The target was a plasmid stabilization system protein from the Bacteroidota/Chlorobiota group. Its binding site ran across two helices and a short stretch of strand. One helix presented a row of acidic side chains alongside a leucine and a tyrosine, while the other offered mostly hydrophobic residues and a lysine.

Target sequence: MNFSIVWSEFAESQLDEIYDYYCGEVGKEFAAKFVKGIINEPNKLLTTPFIGQEEELLKGRKIQYRYLVYKNYKLIYSVDLDNGLIRIADVFDTRQNPPKIRRNK

The binder was a 119-residue nanobody (VHH), which started as: DVQLVESGGGLVQAGGSLRLSCAASGFTLILYDMYWGRQAPGKGREWVSGITGLDGTTYYADSVKGRFTISRDNAKNTLYLQMNNLKPEDTALYYCARARPGYKEPAYWGQGTQVTVSS

Backbone model:
């Protein structure tokens, strides 16, 4: 099965926010490198889609969500076997209040 | 919503110049690979130019090298195509496009702006 990665509009908006945040806190060069790392992290899922841990705070939903960790961020994703897709649903800052992860629908 | 709106097309004589704009909304333009393409009457889409997300490396089709310049203004969230020394064969509907994160292939397209170069 060949998988493709697709990003939700919400997950993409989180990339925008993360870039802006690090531009303000460190600088543009660091922010660019950091966001590029987030964008590339899901590539390991193309061969091992279930390697991420199950997200405990999203249990009970119809879709089973998993996550990868990049620095202080969780990349929340699901595997759509029927369509061969890895769907990136959120990029969540683990320093925030954990129940806020449920903002992702 | 991801939205791309092209403008700046028009009628120009051969040897003239035009600057196309692509206003992006719903995303931060610098993060994504962005492209210009064109479609002449009765022909398929042709890739014209691209700029990579973040580092901003530019690429051009051989047919436009030295005449066209792709650029972006991150503060205005706008992509540009400066077209100099225009030729009748440059007549086409010009589109901007955005790739998905981490992919090279365009996934979102504007409606395009018409450029017509008279001899």
């Amino acid at each position: 099965m060949n998988f493709s990665i697709v990003w939700s509009e919400f997950a993409e908006s989180q990339l925008d926010e993360i870039y802006d945040y690090y531009c303000g806190e460190v600088g543009k060069e660091f922010a660019a490198k950091f966001v590029k790392g987030i964008i590339n992290e899901p590539n390991k899922l193309l061969t091992t889609p279930f390697i991420g841990q199950e997200e405990e705070l999203l249990k009970g939903r119809k879709i089973q969500y998993r996550y990868l960790v990049y620095k202080n961020y969780k990349l929340i994703y699901s595997v759509d076997l029927d369509n061969g897709l890895i769907r990136i649903a959120d990029v969540f800052d683990t320093r925030q209040n954990p129940p806020k992860i449920r903002r992702n629908k | 919503d991801v939205q791309l709106v092209e403008s700046g097309g028009g009628l120009v004589q051969a040897g003239g110049s035009l600057r196309l704009s692509c206003a992006a909304s719903g995303f931060t333009l610098i993060l994504y690979d962005m492209y210009w393409g064109r479609q002449a009457p009765g022909k398929g889409r042709e890739w014209v130019s691209g700029i990579t997300g973040l580092d901003g490396t530019t690429y051009y089709a051989d047919s436009v090298k030295g005449r066209f310049t792709i650029s972006r203004d991150n503060a205005k969230n706008t992509l540009y195509l400066q077209m100099n020394n225009l030729k009748p064969e440059d007549t086409a509907l010009y589109y901007c496009a955005r790739a998905r994160p981490g992919y090279k292939e365009p996934a979102y397209w504007g409606q395009g702006t018409q450029v017509t170069v008279s001899s």

All the structures and binding effects here were computed, and however reasonable they look, none was measured. Residues are numbered sequentially along each chain, without an antibody numbering scheme.

In the starting model, the binder's CDR1 laid Ile30 against target Tyr19, and Leu31 against target Leu15, Asp16 and Tyr19. Leu54 in CDR2 rested on target Ala32 and Lys36. From CDR3, Arg98 formed a salt bridge with target Glu12, Pro101 sat among target Trp7, Glu12, Leu15 and Ile39, and Tyr103 reached target Ile5. The framework's Asp1 lay near a like charge, target Glu9. Each mutation was made on the best design so far and compared with it.

The first design, Y103Q in CDR3, was predicted to bind better and was carried forward. The tyrosine had leaned on target Ile5 and hydrogen-bonded to its backbone. Glutamine kept the hydrogen bond without the packing, and binder Leu31 also lost touch with target Asp16. Lost contacts do not explain a gain, though a flexible amide may have been a more comfortable partner for exposed backbone than a large ring.

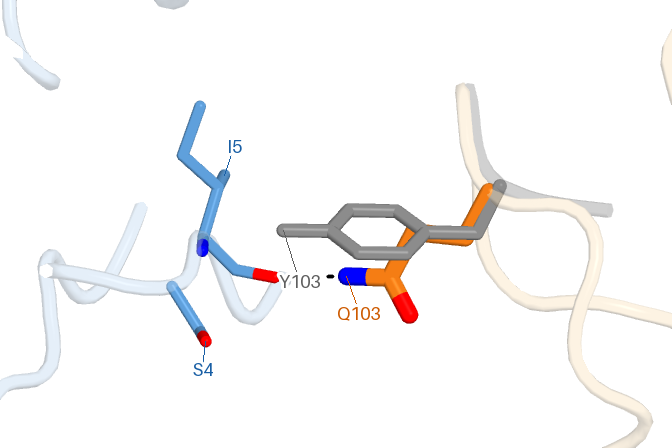
Y103Q, with the old side chain in gray, the new one in orange, and target Ser4 and Ile5 in blue. Here and below, any dashes link polar atoms that lie close in one sampled model; the text follows the consensus of the predictions, so the two can differ.

Y32E, in CDR1, came out far behind in the prediction. The tyrosine had only grazed target Glu12, Leu15 and Asp16, yet with glutamate there the binder could not be placed reliably. A likely cause was the negative charge introduced beside two target carboxylates.

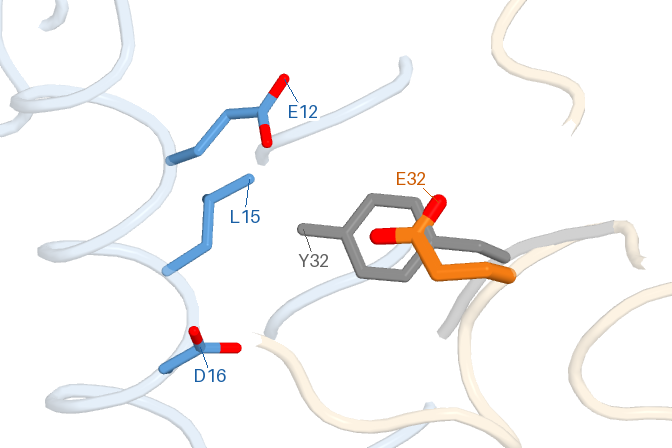
Y32E laid onto the earlier design's pose, beside target Glu12, Leu15 and Asp16.

R98M, in CDR3, was a large predicted loss. Arginine had been paired with target Glu12, and the methionine variant had no dependable binding pose. Methionine is long and flexible too, but it is uncharged, which suggests that the salt bridge was what mattered here.

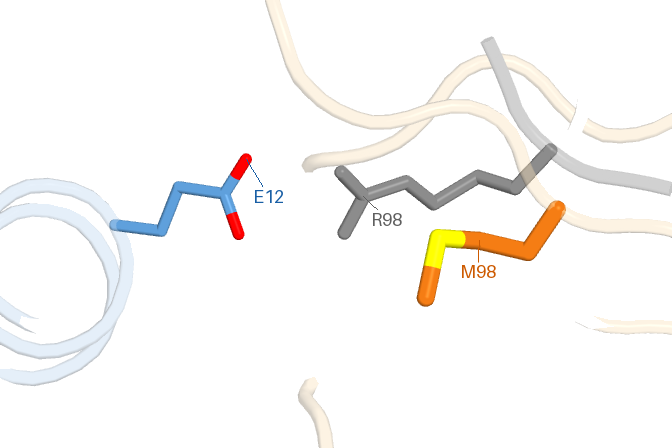
R98M next to target Glu12.

With L31I in CDR1, the design came out ahead in the prediction and became the best so far. Leucine had by then been touching target Tyr19 and Val35, with a backbone hydrogen bond to target Lys36. Isoleucine lay against target Asp16 and Tyr19 instead. Binder Thr28 lost a backbone hydrogen bond to target Asp16, but CDR2 engaged more fully, with Leu54 reaching target Val35 and Asp55 forming a salt bridge with target Lys36. The differently branched side chain may have let the neighboring loop settle against the second helix.

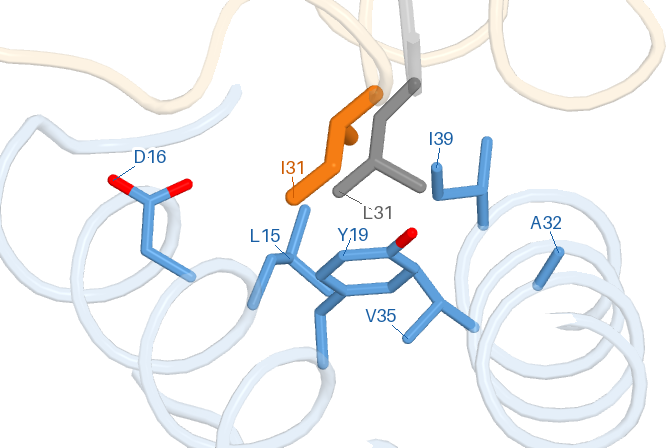
L31I among target Leu15, Asp16, Tyr19, Ala32, Val35 and Ile39.

Back in CDR3, Q103F was predicted to bind worse, so glutamine stayed. Phenylalanine packed against target Ile5 but had no polar group to keep glutamine's hydrogen bond to that residue's backbone. Both aromatic residues had now trailed glutamine, which suggests that covering Ile5 with a ring was worth little.

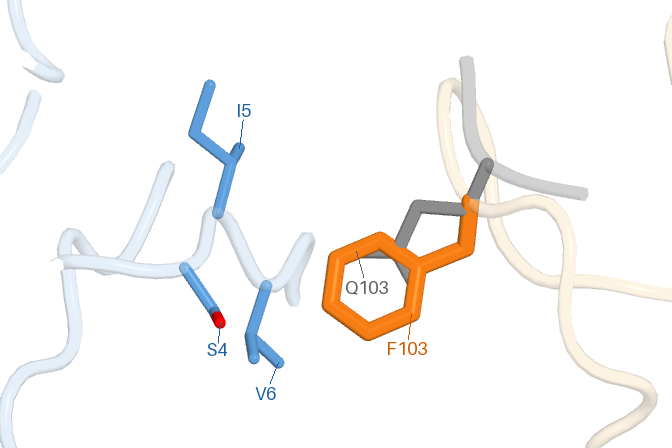
Q103F alongside target Ser4, Ile5 and Val6.

F27E, in CDR1, was inferior by the score. Phenylalanine had made only glancing contact with target Asp16, whereas glutamate brought a negative charge close to target Glu12. Binder Asp1 and Tyr32 picked up contacts with target Glu9 and Glu12, respectively, but CDR2 lost its packing against target Val35 and its salt bridge to target Lys36. Repulsion from the acidic helix and a looser CDR2 plausibly outweighed those additions.

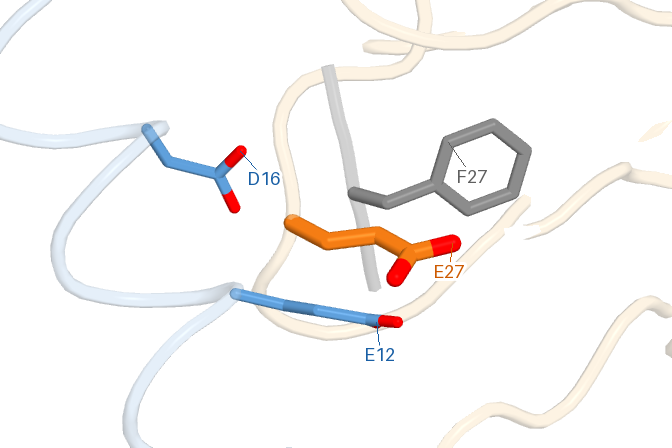
F27E near target Glu12 and Asp16.

R98N was expected to hurt badly. The salt bridge from this CDR3 position to target Glu12 was gone, and no convincing model of the complex emerged. Asparagine can form hydrogen bonds, but it is short and neutral. Since neither it nor methionine could stand in for arginine, the position probably needed a positive charge with enough reach.

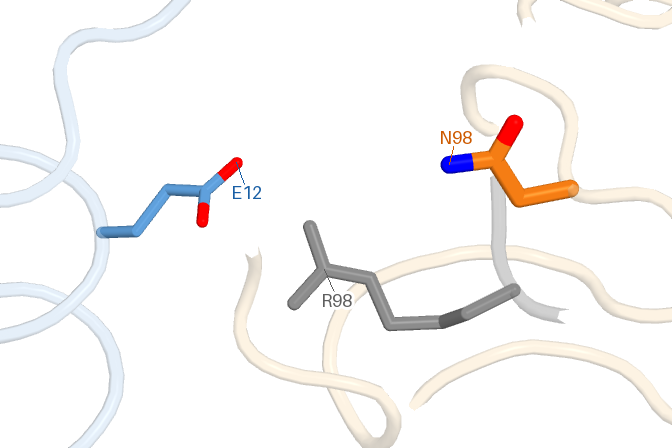
R98N and target Glu12.

In CDR2, L54K was predicted to bind far worse. Leucine had bridged the two helices, touching target Tyr19, Ala32, Val35 and Lys36, and with lysine the binder's placement became uncertain. Burying a charge on that largely nonpolar patch would be costly, particularly next to the target's own lysine.

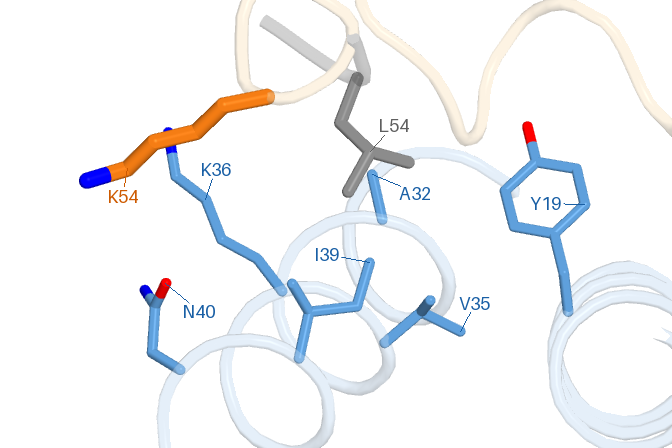
L54K superposed on the earlier design's pose, with target Tyr19, Ala32, Val35, Lys36, Ile39 and Asn40.

G102R, in CDR3, fell far behind in the prediction. Glycine had just brushed target Ile39, and the arginine variant gave no trustworthy pose, so the contacts say little about the cause. There may have been no room for a large side chain, or the loop may have relied on backbone angles that glycine adopts easily.

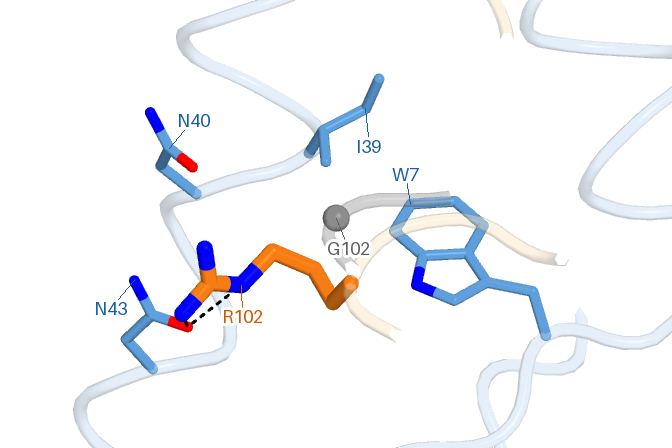
G102R with target Trp7, Ile39, Asn40 and Asn43.

One position earlier, P101I produced a large predicted gain and was kept. Isoleucine touched the same target residues as proline had (Trp7, Glu12, Leu15 and Ile39) and added a hydrogen bond from its own backbone to Glu12. Proline has no backbone NH, so replacing it makes a donor available, and the larger side chain may also have filled the hydrophobic pocket better. Meanwhile, binder Tyr32 settled against target Glu12 and Asp16 and hydrogen-bonded to the Glu12 backbone. Any of these changes could have contributed.

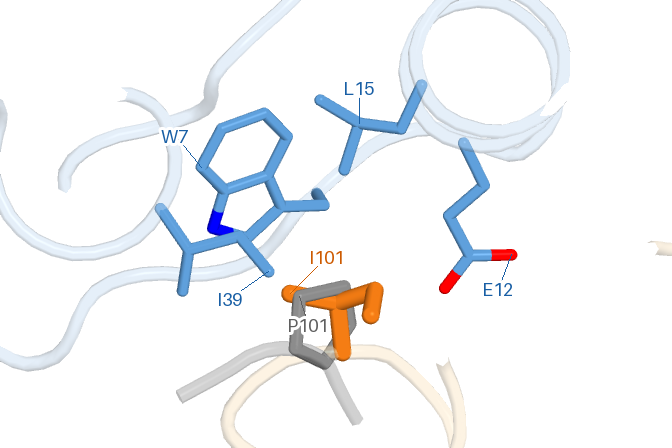
P101I surrounded by target Trp7, Glu12, Leu15 and Ile39.

T28K, in CDR1, left predicted binding about the same and was not adopted. Threonine had rested on target Asp16 and Tyr19 and hydrogen-bonded to target Asp20. Lysine lay along both aspartates, with a backbone hydrogen bond to Asp16 and a salt bridge to Asp20, but it no longer touched Tyr19. This looked like an even trade, perhaps because a surface salt bridge has to pay for displacing water and restraining a flexible side chain.

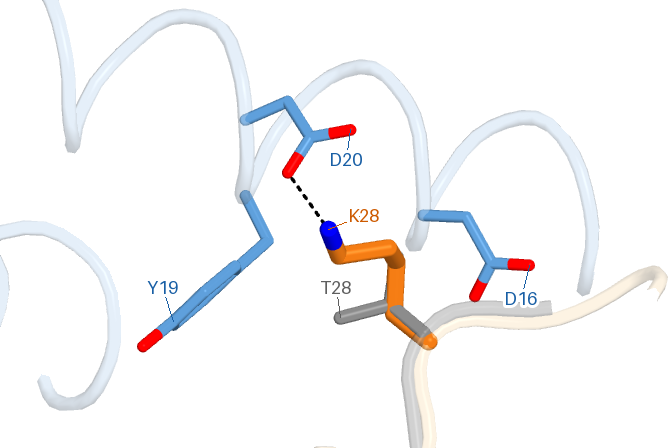
T28K beside target Asp16, Tyr19 and Asp20.

I31V was superior by the score and became the best design so far. Isoleucine at this CDR1 position had touched target Asp16 and Tyr19. Valine kept only the Tyr19 contact, while binder Thr28 regained its backbone hydrogen bond to Asp16. The progression from leucine to isoleucine to valine suggests that a compact, beta-branched side chain let the loop fit more closely against the helix.

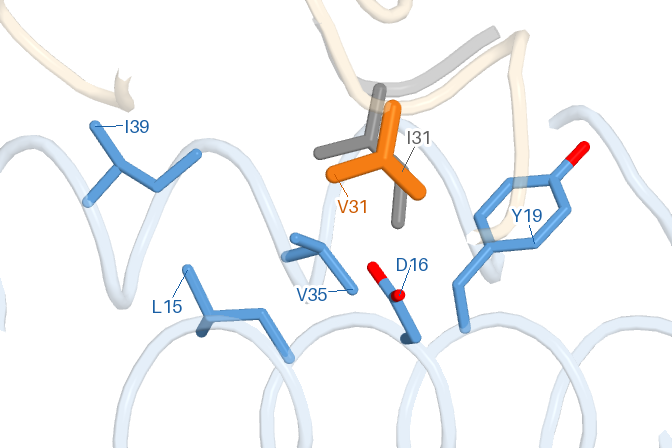
I31V with target Leu15, Asp16, Tyr19, Val35 and Ile39.

I101L, in CDR3, was a predicted loss. Leucine preserved the backbone hydrogen bond to target Glu12 and the packing against target Trp7, Glu12 and Ile39, but it no longer reached target Leu15. The two side chains are isomers, so shape was the likely difference. Proline had reached Leu15 without the hydrogen bond, leucine did the reverse, and only isoleucine managed both.

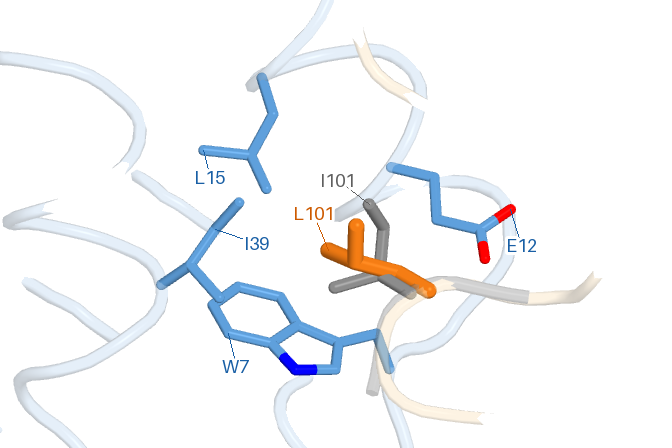
I101L amid target Trp7, Glu12, Leu15 and Ile39.

T28E, in CDR1, was predicted to bind much worse. Threonine's contacts with target Asp16 and Asp20 disappeared as the binder shifted, and glutamate instead hydrogen-bonded to target Tyr19 and packed against it and target Ala32. Binder Val2, Val31 and Tyr32 found new contacts with target Asp16, Ala32 and Ile39, respectively. However, binder Ile30 and Val31 both came off Tyr19, and Tyr32 lost its hydrogen bond to the target's Glu12 backbone. Repulsion from the two aspartates probably pushed the loop out of position.

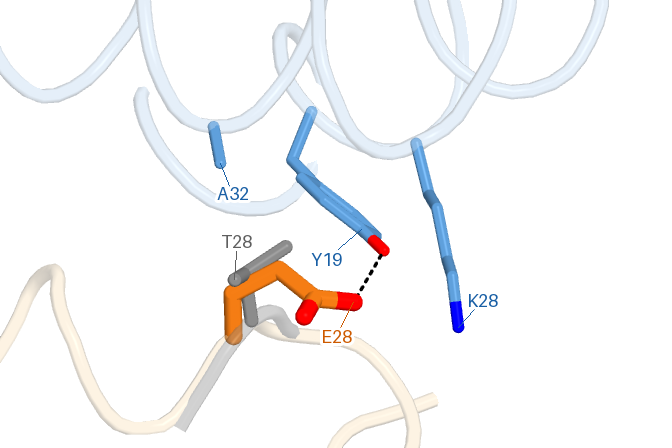
T28E with the old binder laid onto the new pose, near target Tyr19, Lys28 and Ala32.

At the same position, T28H was far inferior by the score. Histidine retained the backbone hydrogen bond to target Asp16 and packed against target Asp16, Tyr19 and Asp20, but it lacked threonine's hydrogen bond to Asp20. Binder Leu54 lost contact with Tyr19, while binder Asn74 gained a hydrogen bond to that tyrosine and binder Gln103 regained one to the target's Ile5 backbone. Leaving Asp20 without the polar partner that threonine or lysine supplied may have mattered, but the contacts do not account for so large a drop.

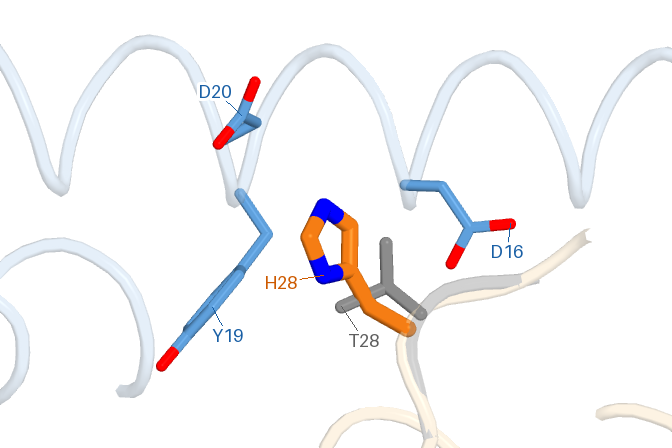
T28H against target Asp16, Tyr19 and Asp20.

R100Y, in CDR3, came out behind in the prediction. Arginine had lain against target Glu12, formed a salt bridge with it and hydrogen-bonded to the backbone of target Trp7. Tyrosine merely skimmed Glu12. A rigid, neutral ring apparently could not replace a side chain that linked the acidic helix and the strand.

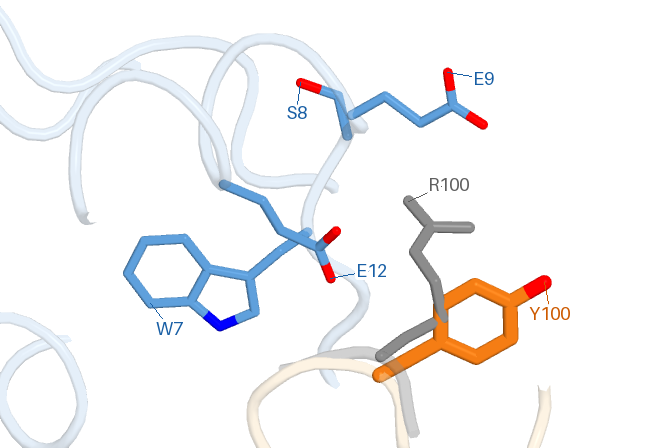
R100Y with target Trp7, Ser8, Glu9 and Glu12.

T28K was tried again, now with Val31 in the binder, and came out roughly level in the prediction, so threonine stayed. This time both residues made the backbone hydrogen bond to target Asp16. Lysine again exchanged packing on target Tyr19 and a hydrogen bond to target Asp20 for packing and a salt bridge at Asp20. The two ways of engaging that aspartate seemed about equally good.

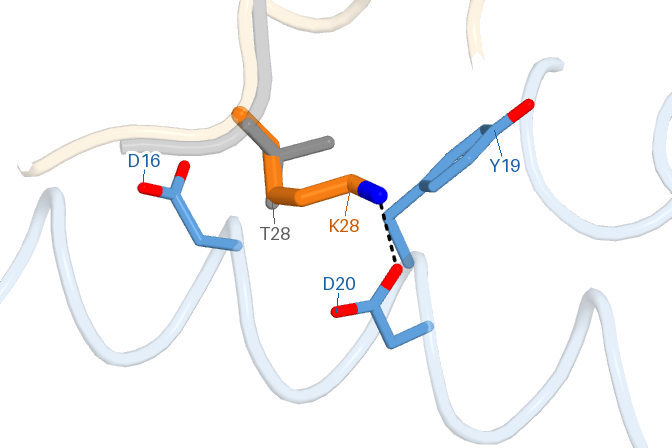
T28K in the Val31 design, with target Asp16, Tyr19 and Asp20.

The best design overall differed from the start by L31V (reached through isoleucine), P101I and Y103Q. It was predicted to bind far better than the starting nanobody, and its interface was modelled with confidence.

Final sequence: DVQLVESGGGLVQAGGSLRLSCAASGFTLIVYDMYWGRQAPGKGREWVSGITGLDGTTYYADSVKGRFTISRDNAKNTLYLQMNNLKPEDTALYYCARARIGQKEPAYWGQGTQVTVSS

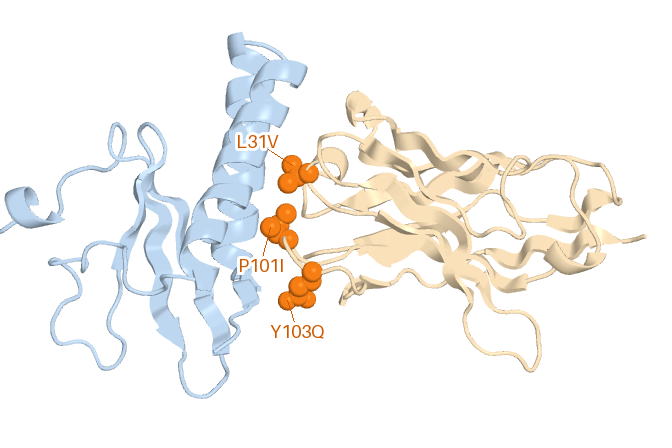
The whole final complex, with the target in pale blue, the binder in pale orange and the side chains that differ from the start as orange spheres.

Taken together, the predictions favored a binder that met the acidic helix with positive charges and hydrogen-bond donors. Target Glu12 was the focus, held by salt bridges from binder Arg98 and Arg100 and by hydrogen bonds from Tyr32 and the Ile101 backbone. Binder position 28 did best with a polar partner for target Asp20, either threonine or lysine. In the final model, binder Tyr108 also bonded to target Glu9, binder Asp55 paired with target Lys36 and binder Ile30 rested on target Tyr19, although those positions were never varied.

On the nonpolar parts of the site, the predictions favored aliphatic side chains of particular shapes: isoleucine at binder position 101 against target Trp7, Leu15 and Ile39, valine at 31 against target Tyr19, and leucine at 54 across the two helices. They also preferred glycine to arginine at 102, and glutamine to an aromatic ring at 103, even though Gln103 was not among the final contacts. The binder changes they disfavored were acidic residues at 27, 28 or 32, histidine at 28, a lysine at 54, and the loss of either arginine facing target Glu12.